Researcher: The target is a bacterial FAS1-like dehydratase domain-containing protein: MRNQVRARHSLDGGVGDSSERGIVRGGVVALISIDRKWIGQEFDVAEFKVSEKGILAFARACGETEPRFTDPSHPDFQAPPTFTSKYVSRRILPEAFPDLGARGFDAGKTVEVLGPLRPNDTLTARSKIADIYEKTGRSGPMIFIVHRMEFFNQDGQPVSIVDWRLVRQPDPE

The starting design is a 78-residue minibinder: MKYFVFVVDYRSPRGIIEFLYAQRPLISPEELLDLIDKREPIEAVDKDTGKRYRVTLHLREGENGALDIEVLKVEEIP

Backbone model:
């Protein structure tokens, strides 16, 4: 009988596992323990150099056919729109960020394109936590952590914003 | 303009294929999870060849309770 809406008294399955001294579980406790102070705080800065070969490799991997992404002699040759999604920051989460355990997965990246990216550009990527929130899905409560990388070129112009969604599931009780 | 990017590995008889899924307009993480739960296929590209596939994903739990998004089914698109 595992229907939570119809859950029986703990007496029906009341022989508990007494070995869990100090176990603090449940979505409520996990949510309360993650302070929203992390939101907006920059925790990593990284630099990347864009090469013509890197653009061509990424364009091939994406199946791009337009000459502006595939032909370096094209007058508007530039990286495909999602190019910055390939970059990974030095730290994925802030140094003192709470350990949420091993249950979770990568829910992909969202790339917002703000400007062109061309060979020999140098990018500065600045990482912060953009949001932390909980959703109750069909598999139970899930904590979403949004790692935002903001990319700026050598002239300080914004190039893109990449949001990486990391999902964690608290251990069931 | 916003794009969604997702990469997943598939172990095929010919070796590992890295599927790239890129979608316009933006899809939310909740929408991705809903597609996975409903077993709805997505169109993805083999990163090495550019060949297109219809891919069904699922959420799989490993031995230690870790969760992964894995490929359940692959269908070539002519």
């Amino acid at each position: 009988m595992r229907n939570q809406v119809r859950a029986r008294h703990s007496l029906d399955g009341g022989v508990g596992d007494s070995s869990e001294r100090g176990i603090v579980r449940g979505g409520v406790v996990a949510l309360i323990s993650i302070d929203r102070k992390w939101i907006g705080q920059e925790f990593d800065v990284a630099e990347f150099k864009v090469s013509e070969k890197g653009i061509l490799a990424f364009a091939r991997a994406c199946g791009e056919t337009e000459p502006r992404f595939t032909d370096p002699s094209h007058p508007d040759f530039q990286a495909p729109p999602t190019f910055t999604s390939k970059y990974v920051s030095r730290r994925i989460l802030p140094e003192a960020f709470p350990d949420l355990g091993a249950r979770g997965f990568d829910a992909g990246k969202t790339v917002e394109v703000l400007g062109p990216l061309r060979p020999n550009d140098t990018l500065t990527a600045r990482s912060k936590i953009a949001d932390i929130y909980e959703k109750t899905g069909r598999s139970g409560p899930m904590i979403f952590i949004v790692h935002r990388m903001e990319f700026f070129n050598q002239d300080g112009q914004p190039v893109s914003i990449v949001d990486w969604r990391l999902v964690r599931q608290p251990d069931p009780e | 303009m916003k794009y969604f990017v997702f990469v997943v590995d598939y172990r095929s008889p010919r070796g590992i294929i890295e599927f790239l899924y890129a979608q316009r307009p933006l899809i939310s993480p909740e929408e991705l999870l809903d597609l996975i739960d409903k077993r709805e296929p997505i169109e993805a590209v083999d990163k090495d060849t550019g060949k297109r596939y219809r891919v069904t994903l699922h959420l799989r739990e490993g031995e230690n309770g870790a969760l992964d998004i894995e490929v359940l089914k692959v269908e070539e698109i002519p």

Where does it sit?

Modeller: Its first strand pairs with the target's strand at Lys109, Val111 and Val113. Its helix lies against target Phe105, Ala107, Met142 and Phe144, and its second strand reaches Cys62. These structures and all the binding outcomes are computed, not measured, and may be mistaken.

Researcher: What does V45T do? Val45, on the binder's third strand, grazes target Ala61.

Modeller: The mutant is more likely to bind, by the model, and becomes the running best. Thr45 hydrogen-bonds to Ala61's backbone, and binder Leu20 now packs on Ala61 too. Threonine probably helps by adding a hydroxyl while keeping valine's size.

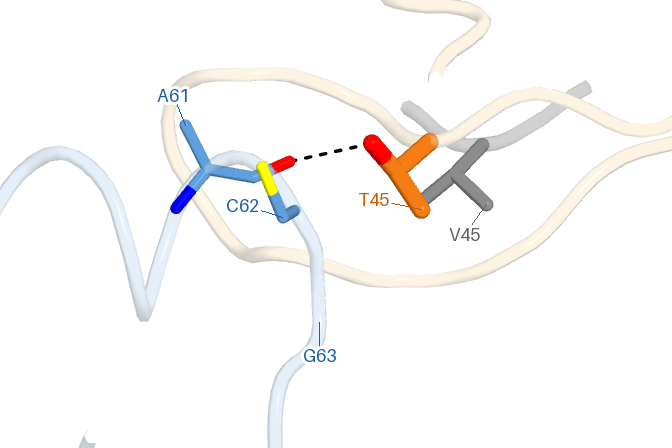
V45T near target Ala61, Cys62 and Gly63, with the old side chain gray, the new one orange and target residues blue. These views use one predicted model apiece and draw its polar contacts as dashes; only those that persist from model to model count as bonds in the text.

Researcher: And L32F? Leu32, in the binder's helix, only brushes target Ala107.

Modeller: The model makes this far more likely to bind, so it carries forward. Phe32 packs on Ala107, its ring presumably filling space beside that small side chain. Binder Phe6 also gains contact with target Asp106, and binder Gln23 a hydrogen bond to Thr82.

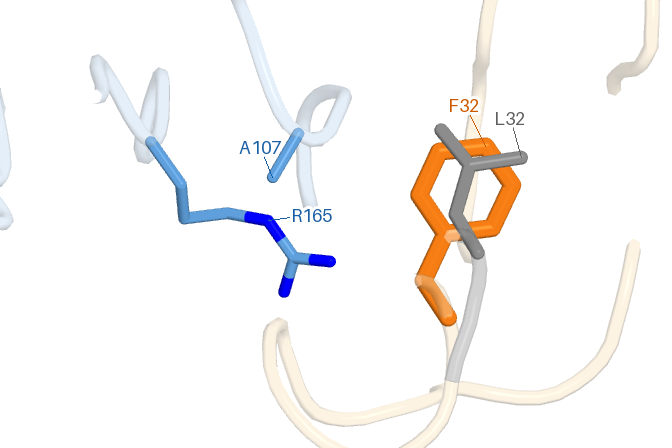
L32F with target Ala107 and Arg165.

Researcher: What about A66E, where the binder's fifth strand lightly touches target Arg103?

Modeller: Binding is predicted to be less likely, so Ala66 stays. Glu66 forms no salt bridge with Arg103 and only skims target Ala102. Binder Phe32 loses Ala107, and binder Phe4 and Ile27 lose Arg165, which may explain the drop.

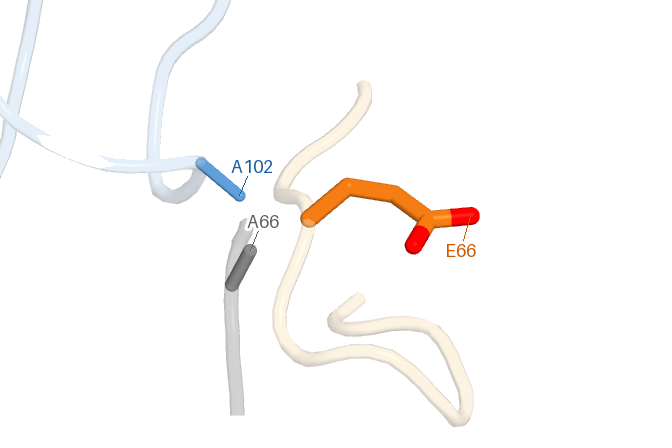
A66E near target Ala102, with the old binder laid onto the new pose.

Researcher: Binder Glu18, on the second strand, grazes target Arg2. How does E18K fare?

Modeller: It is about as likely to bind, by the model, and the running best stands. Lys18 also just grazes Arg2, so charge seems unimportant at such a marginal contact.

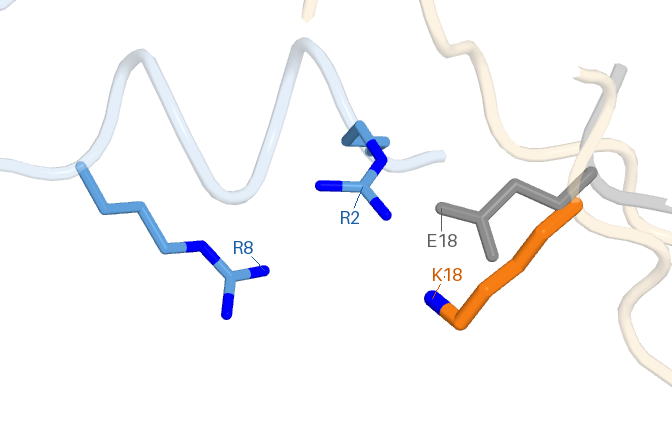
E18K with target Arg2 and Arg8.

Researcher: And E18Q/P29V/E70W? Besides Glu18, that replaces helix residue Pro29, which rests on target Phe144 and Arg165, and fifth-strand Glu70, which has no steady target contact.

Modeller: The predicted chance of binding hardly changes, and none is kept. Val29 retains proline's partners and adds Ala107, while Gln18 and Trp70 hold nothing steadily. Gains and losses elsewhere may cancel.

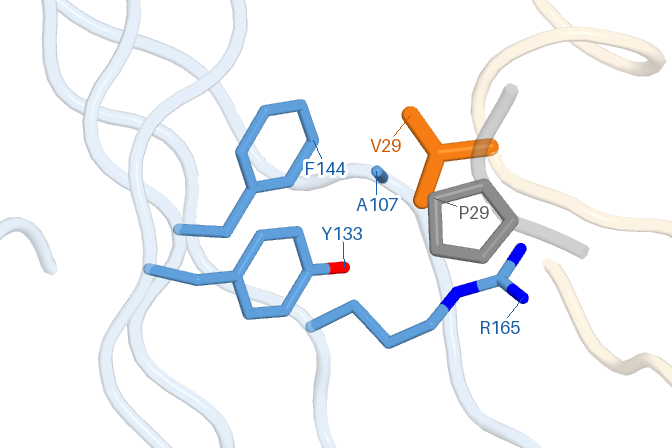
P29V with target Ala107, Tyr133, Phe144 and Arg165.

Researcher: What of Q23N/L59M/G65T? Binder loop residue Gln23 packs on target Cys62 and Thr82 and hydrogen-bonds to Glu64 and Thr82. Leu59, on the fourth strand, packs on Phe105, and Gly65 has no steady partner.

Modeller: By the model it is less likely to bind, and it is dropped. Met59 keeps Phe105 and Thr65 brushes Arg103, but Asn23 loses all of glutamine's contacts. Asparagine may be too short, though the three swaps can't be separated.

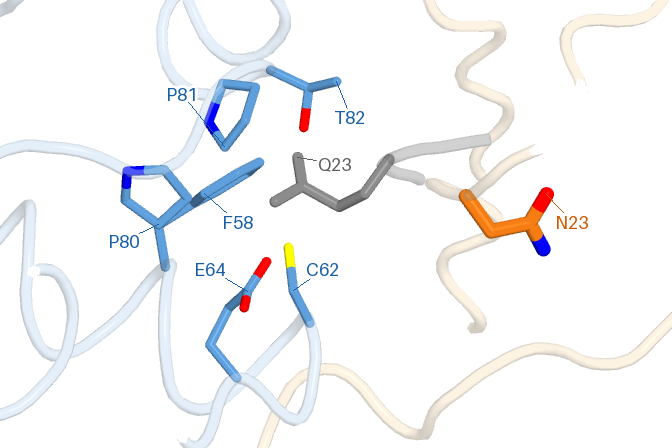
Q23N with target Cys62, Glu64, Pro81 and Thr82.

Researcher: Asp46, on the binder's third strand, is just within reach of target Ala61. What happens with D46V?

Modeller: The modelled likelihood of binding falls, so Asp46 remains. Val46 touches Ala61 just as lightly, but binder Gln23 loses hydrogen bonds to Glu64 and Thr82, suggesting an indirect cost.

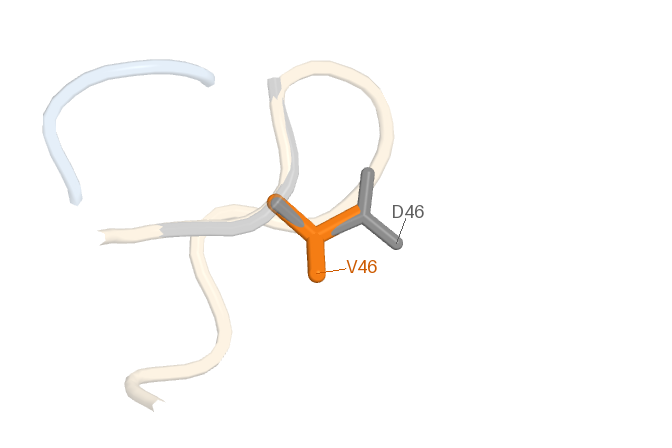
D46V, with no target residue close enough to be drawn.

Researcher: And E70M, at that glutamate with no steady partner?

Modeller: Less likely to bind, the model says, and it is set aside. Met70 finds no partner either. Binder Phe4 and Ile27 let go of target Arg165, but the local contacts don't explain why.

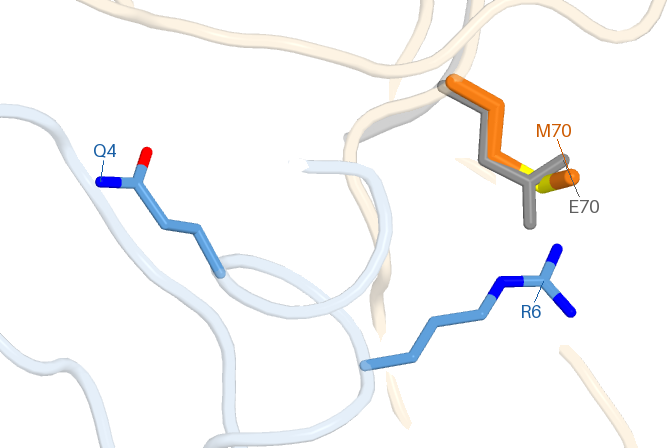
E70M with target Gln4 and Arg6.

Researcher: What does E70P do at the same position?

Modeller: This mutant is far less likely to bind, by the model, so Glu70 stays. Pro70 packs on target Asp106, but the binder shifts, losing contacts with Glu64 and Thr110. Proline lacks a backbone NH and may distort the strand.

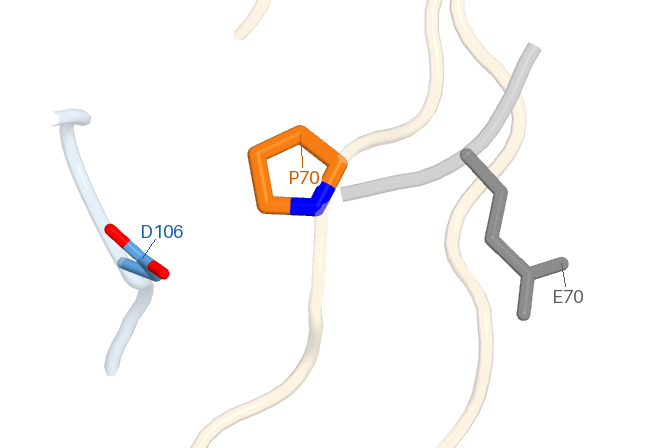
E70P near target Asp106, with the old binder laid onto the new pose.

Researcher: How about L59Q, replacing the leucine against target Phe105?

Modeller: The prediction is that binding becomes less likely, and Leu59 is retained. Gln59 only skims Phe105 and Arg138. A polar amide is probably a poorer partner for that ring than leucine's hydrocarbon.

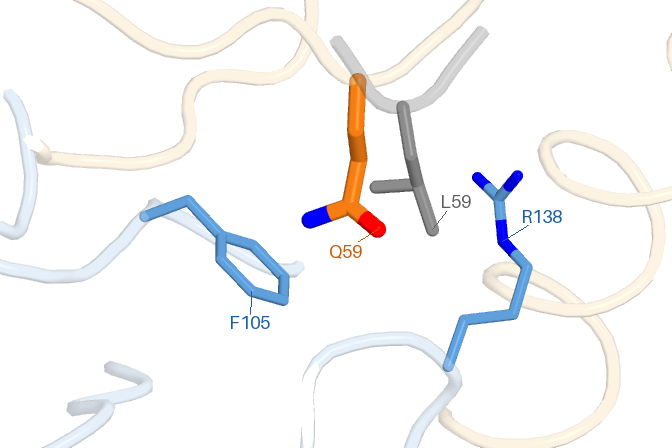
L59Q with target Phe105 and Arg138.

Researcher: And Y3W/E18Q/L59Y? Binder Tyr3 packs on target Pro81, Thr82 and Val113 and pairs its backbone with Val111. Glu18 still grazes Arg2, and Leu59 sits on Phe105.

Modeller: The model rates it far less likely to bind, and it is discarded. No reliable pose emerges, so there are no contacts to interpret. Larger rings at positions 3 or 59 might crowd the interface, but neither is tested alone.

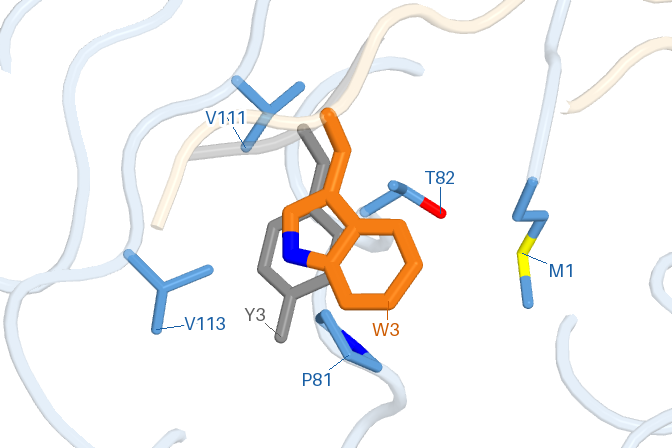
Y3W with target Pro81, Thr82, Val111 and Val113.

Researcher: What about Q23Y, at the glutamine that hydrogen-bonds to target Glu64 and Thr82?

Modeller: Binding is less likely, by the model, so Gln23 stays. Tyr23 packs on Cys62, Glu64, Pro80, Pro81 and Thr82 and keeps the Glu64 bond, but loses those to Thr82. Broader packing apparently can't replace them, and asparagine lacks them too.

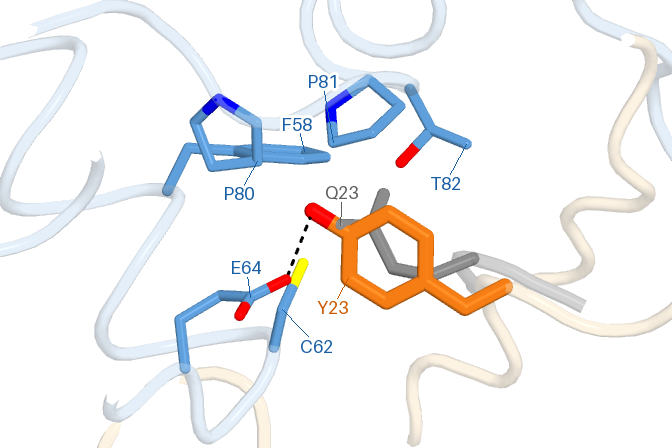
Q23Y with target Cys62, Glu64, Pro80, Pro81 and Thr82.

Researcher: How does F6V/D9H/L35M do? On the binder's first strand, Phe6 packs on target Asp106 and Asp9 forms a salt bridge with Arg2. Helix residue Leu35 has no steady contact.

Modeller: It is more likely to bind, by the model, and all three swaps join the running best. Val6 packs on Gly108, while His9 and Met35 have no steady partners. Binder Val5 gains packing on Lys109, and binder Gly65 a backbone hydrogen bond to Arg103. The smaller, strand-favoring valine may let the paired strands settle together, but no swap can be credited alone.

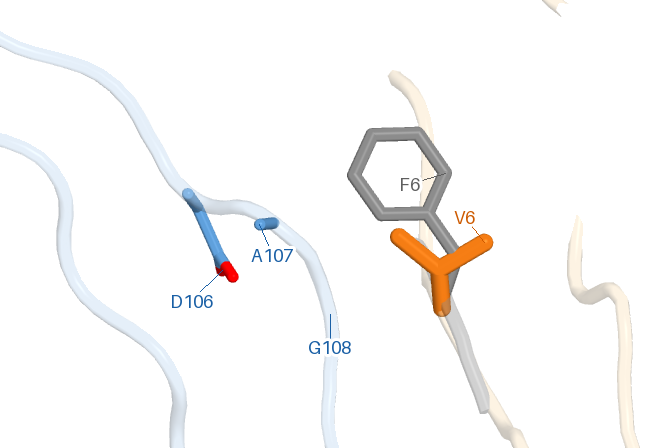
F6V with target Asp106, Ala107 and Gly108.

Researcher: And F4Q/T45F/L67Y? Binder Phe4 packs on target Gly108 and Arg165, and Thr45 bonds to Ala61. Leu67, on the fifth strand, packs on Phe105 and Gln169, with a backbone hydrogen bond to the latter.

Modeller: Predicted binding becomes far less likely, and the mutant is dropped. The binder moves, leaving Gln4 barely on Lys109 and Tyr67 barely on Phe105. Phe45 packs on Phe58, Ala61 and Cys62 without the hydrogen bond, while binder Leu20 loses the latter two. Disturbing three anchors together is probably too much.

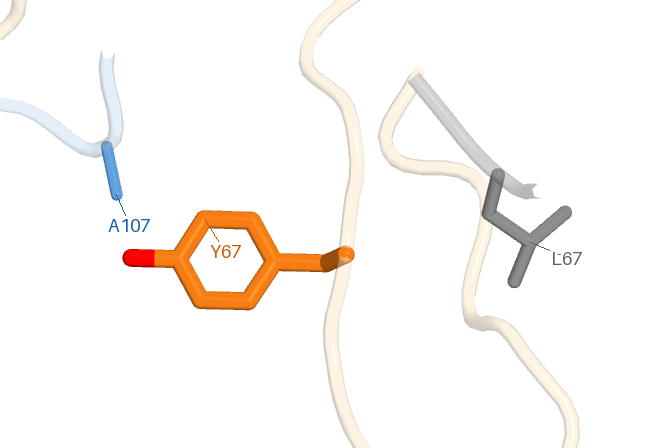
L67Y near target Ala107, with the old binder laid onto the new pose.

Researcher: What about L26I/N64E/L67M? In the binder's loops, Leu26 packs on target Thr110 and Asn64 brushes Arg103. Leu67 holds Phe105 and Gln169.

Modeller: By the model, this is far less likely to bind, and the running best is unchanged. The pose shifts. Ile26 keeps Thr110, binder Glu64 merely grazes target Ala7, and Met67 packs on Arg103 and Phe105. Both replacements for Leu67 lose Gln169, hinting that leucine fits best, though neither comes alone.

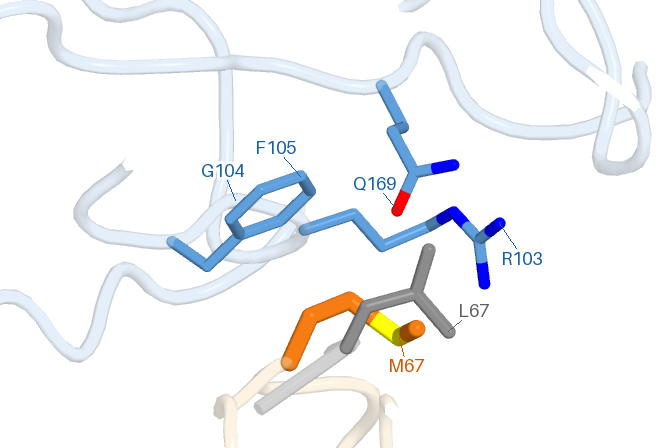
L67M with target Arg103, Phe105 and Gln169.

Researcher: And E30Y? Glu30, in the binder's helix, hydrogen-bonds to target Tyr133 and packs on Lys135.

Modeller: The model finds it far less likely to bind, so Glu30 stays. Tyr30 still packs on Lys135 but loses the Tyr133 bond. A carboxylate probably suits this spot, accepting a hydrogen bond beside a positive lysine.

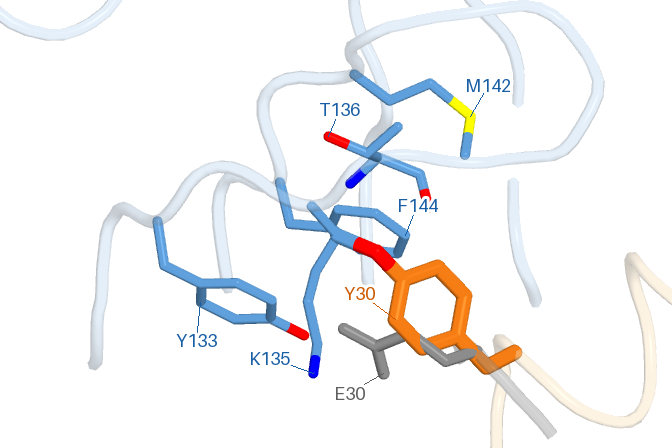
E30Y with target Tyr133, Lys135 and Phe144.

Researcher: Which design is best overall?

Modeller: The one carrying F6V/D9H/L32F/L35M/V45T, which has a confidently predicted interface and is far more likely to bind than the start, by the model: MKYFVVVVHYRSPRGIIEFLYAQRPLISPEEFLDMIDKREPIEATDKDTGKRYRVTLHLREGENGALDIEVLKVEEIP

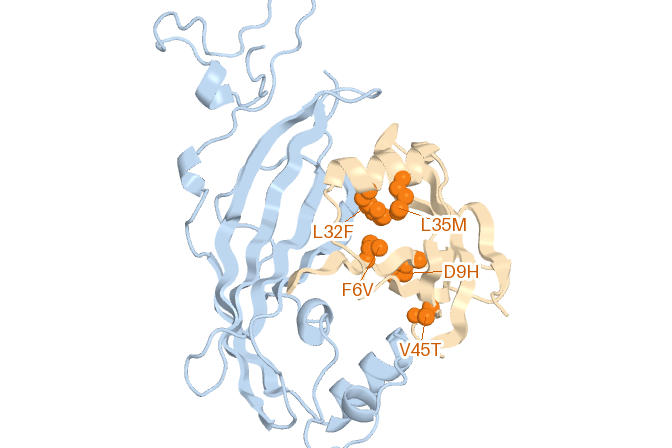
The final complex, with the target pale blue, the binder pale orange and side chains that differ from the start as orange spheres.

Researcher: So what does this target want from a binder?

Modeller: The predictions favor a strand paired with target Lys109, Val111 and Val113, carrying binder Tyr3 and Phe4, and perhaps a small residue at position 6. They favor nonpolar packing, with binder Phe32 on target Ala107, Leu33, Leu59, Leu67 and Ile69 around Phe105, and proline or perhaps valine at 29 against Phe144. They also favor well-placed polar groups: binder Thr45 for target Ala61's backbone, Gln23 for Glu64 and Thr82, and Glu30 for Tyr133.

They disfavor trading those hydrogen bonds for aromatic bulk, glutamine at 59, glutamate at 66 and proline at 70. Even binder Asp46 and Glu70, which hardly meet the target, aren't safe to change freely.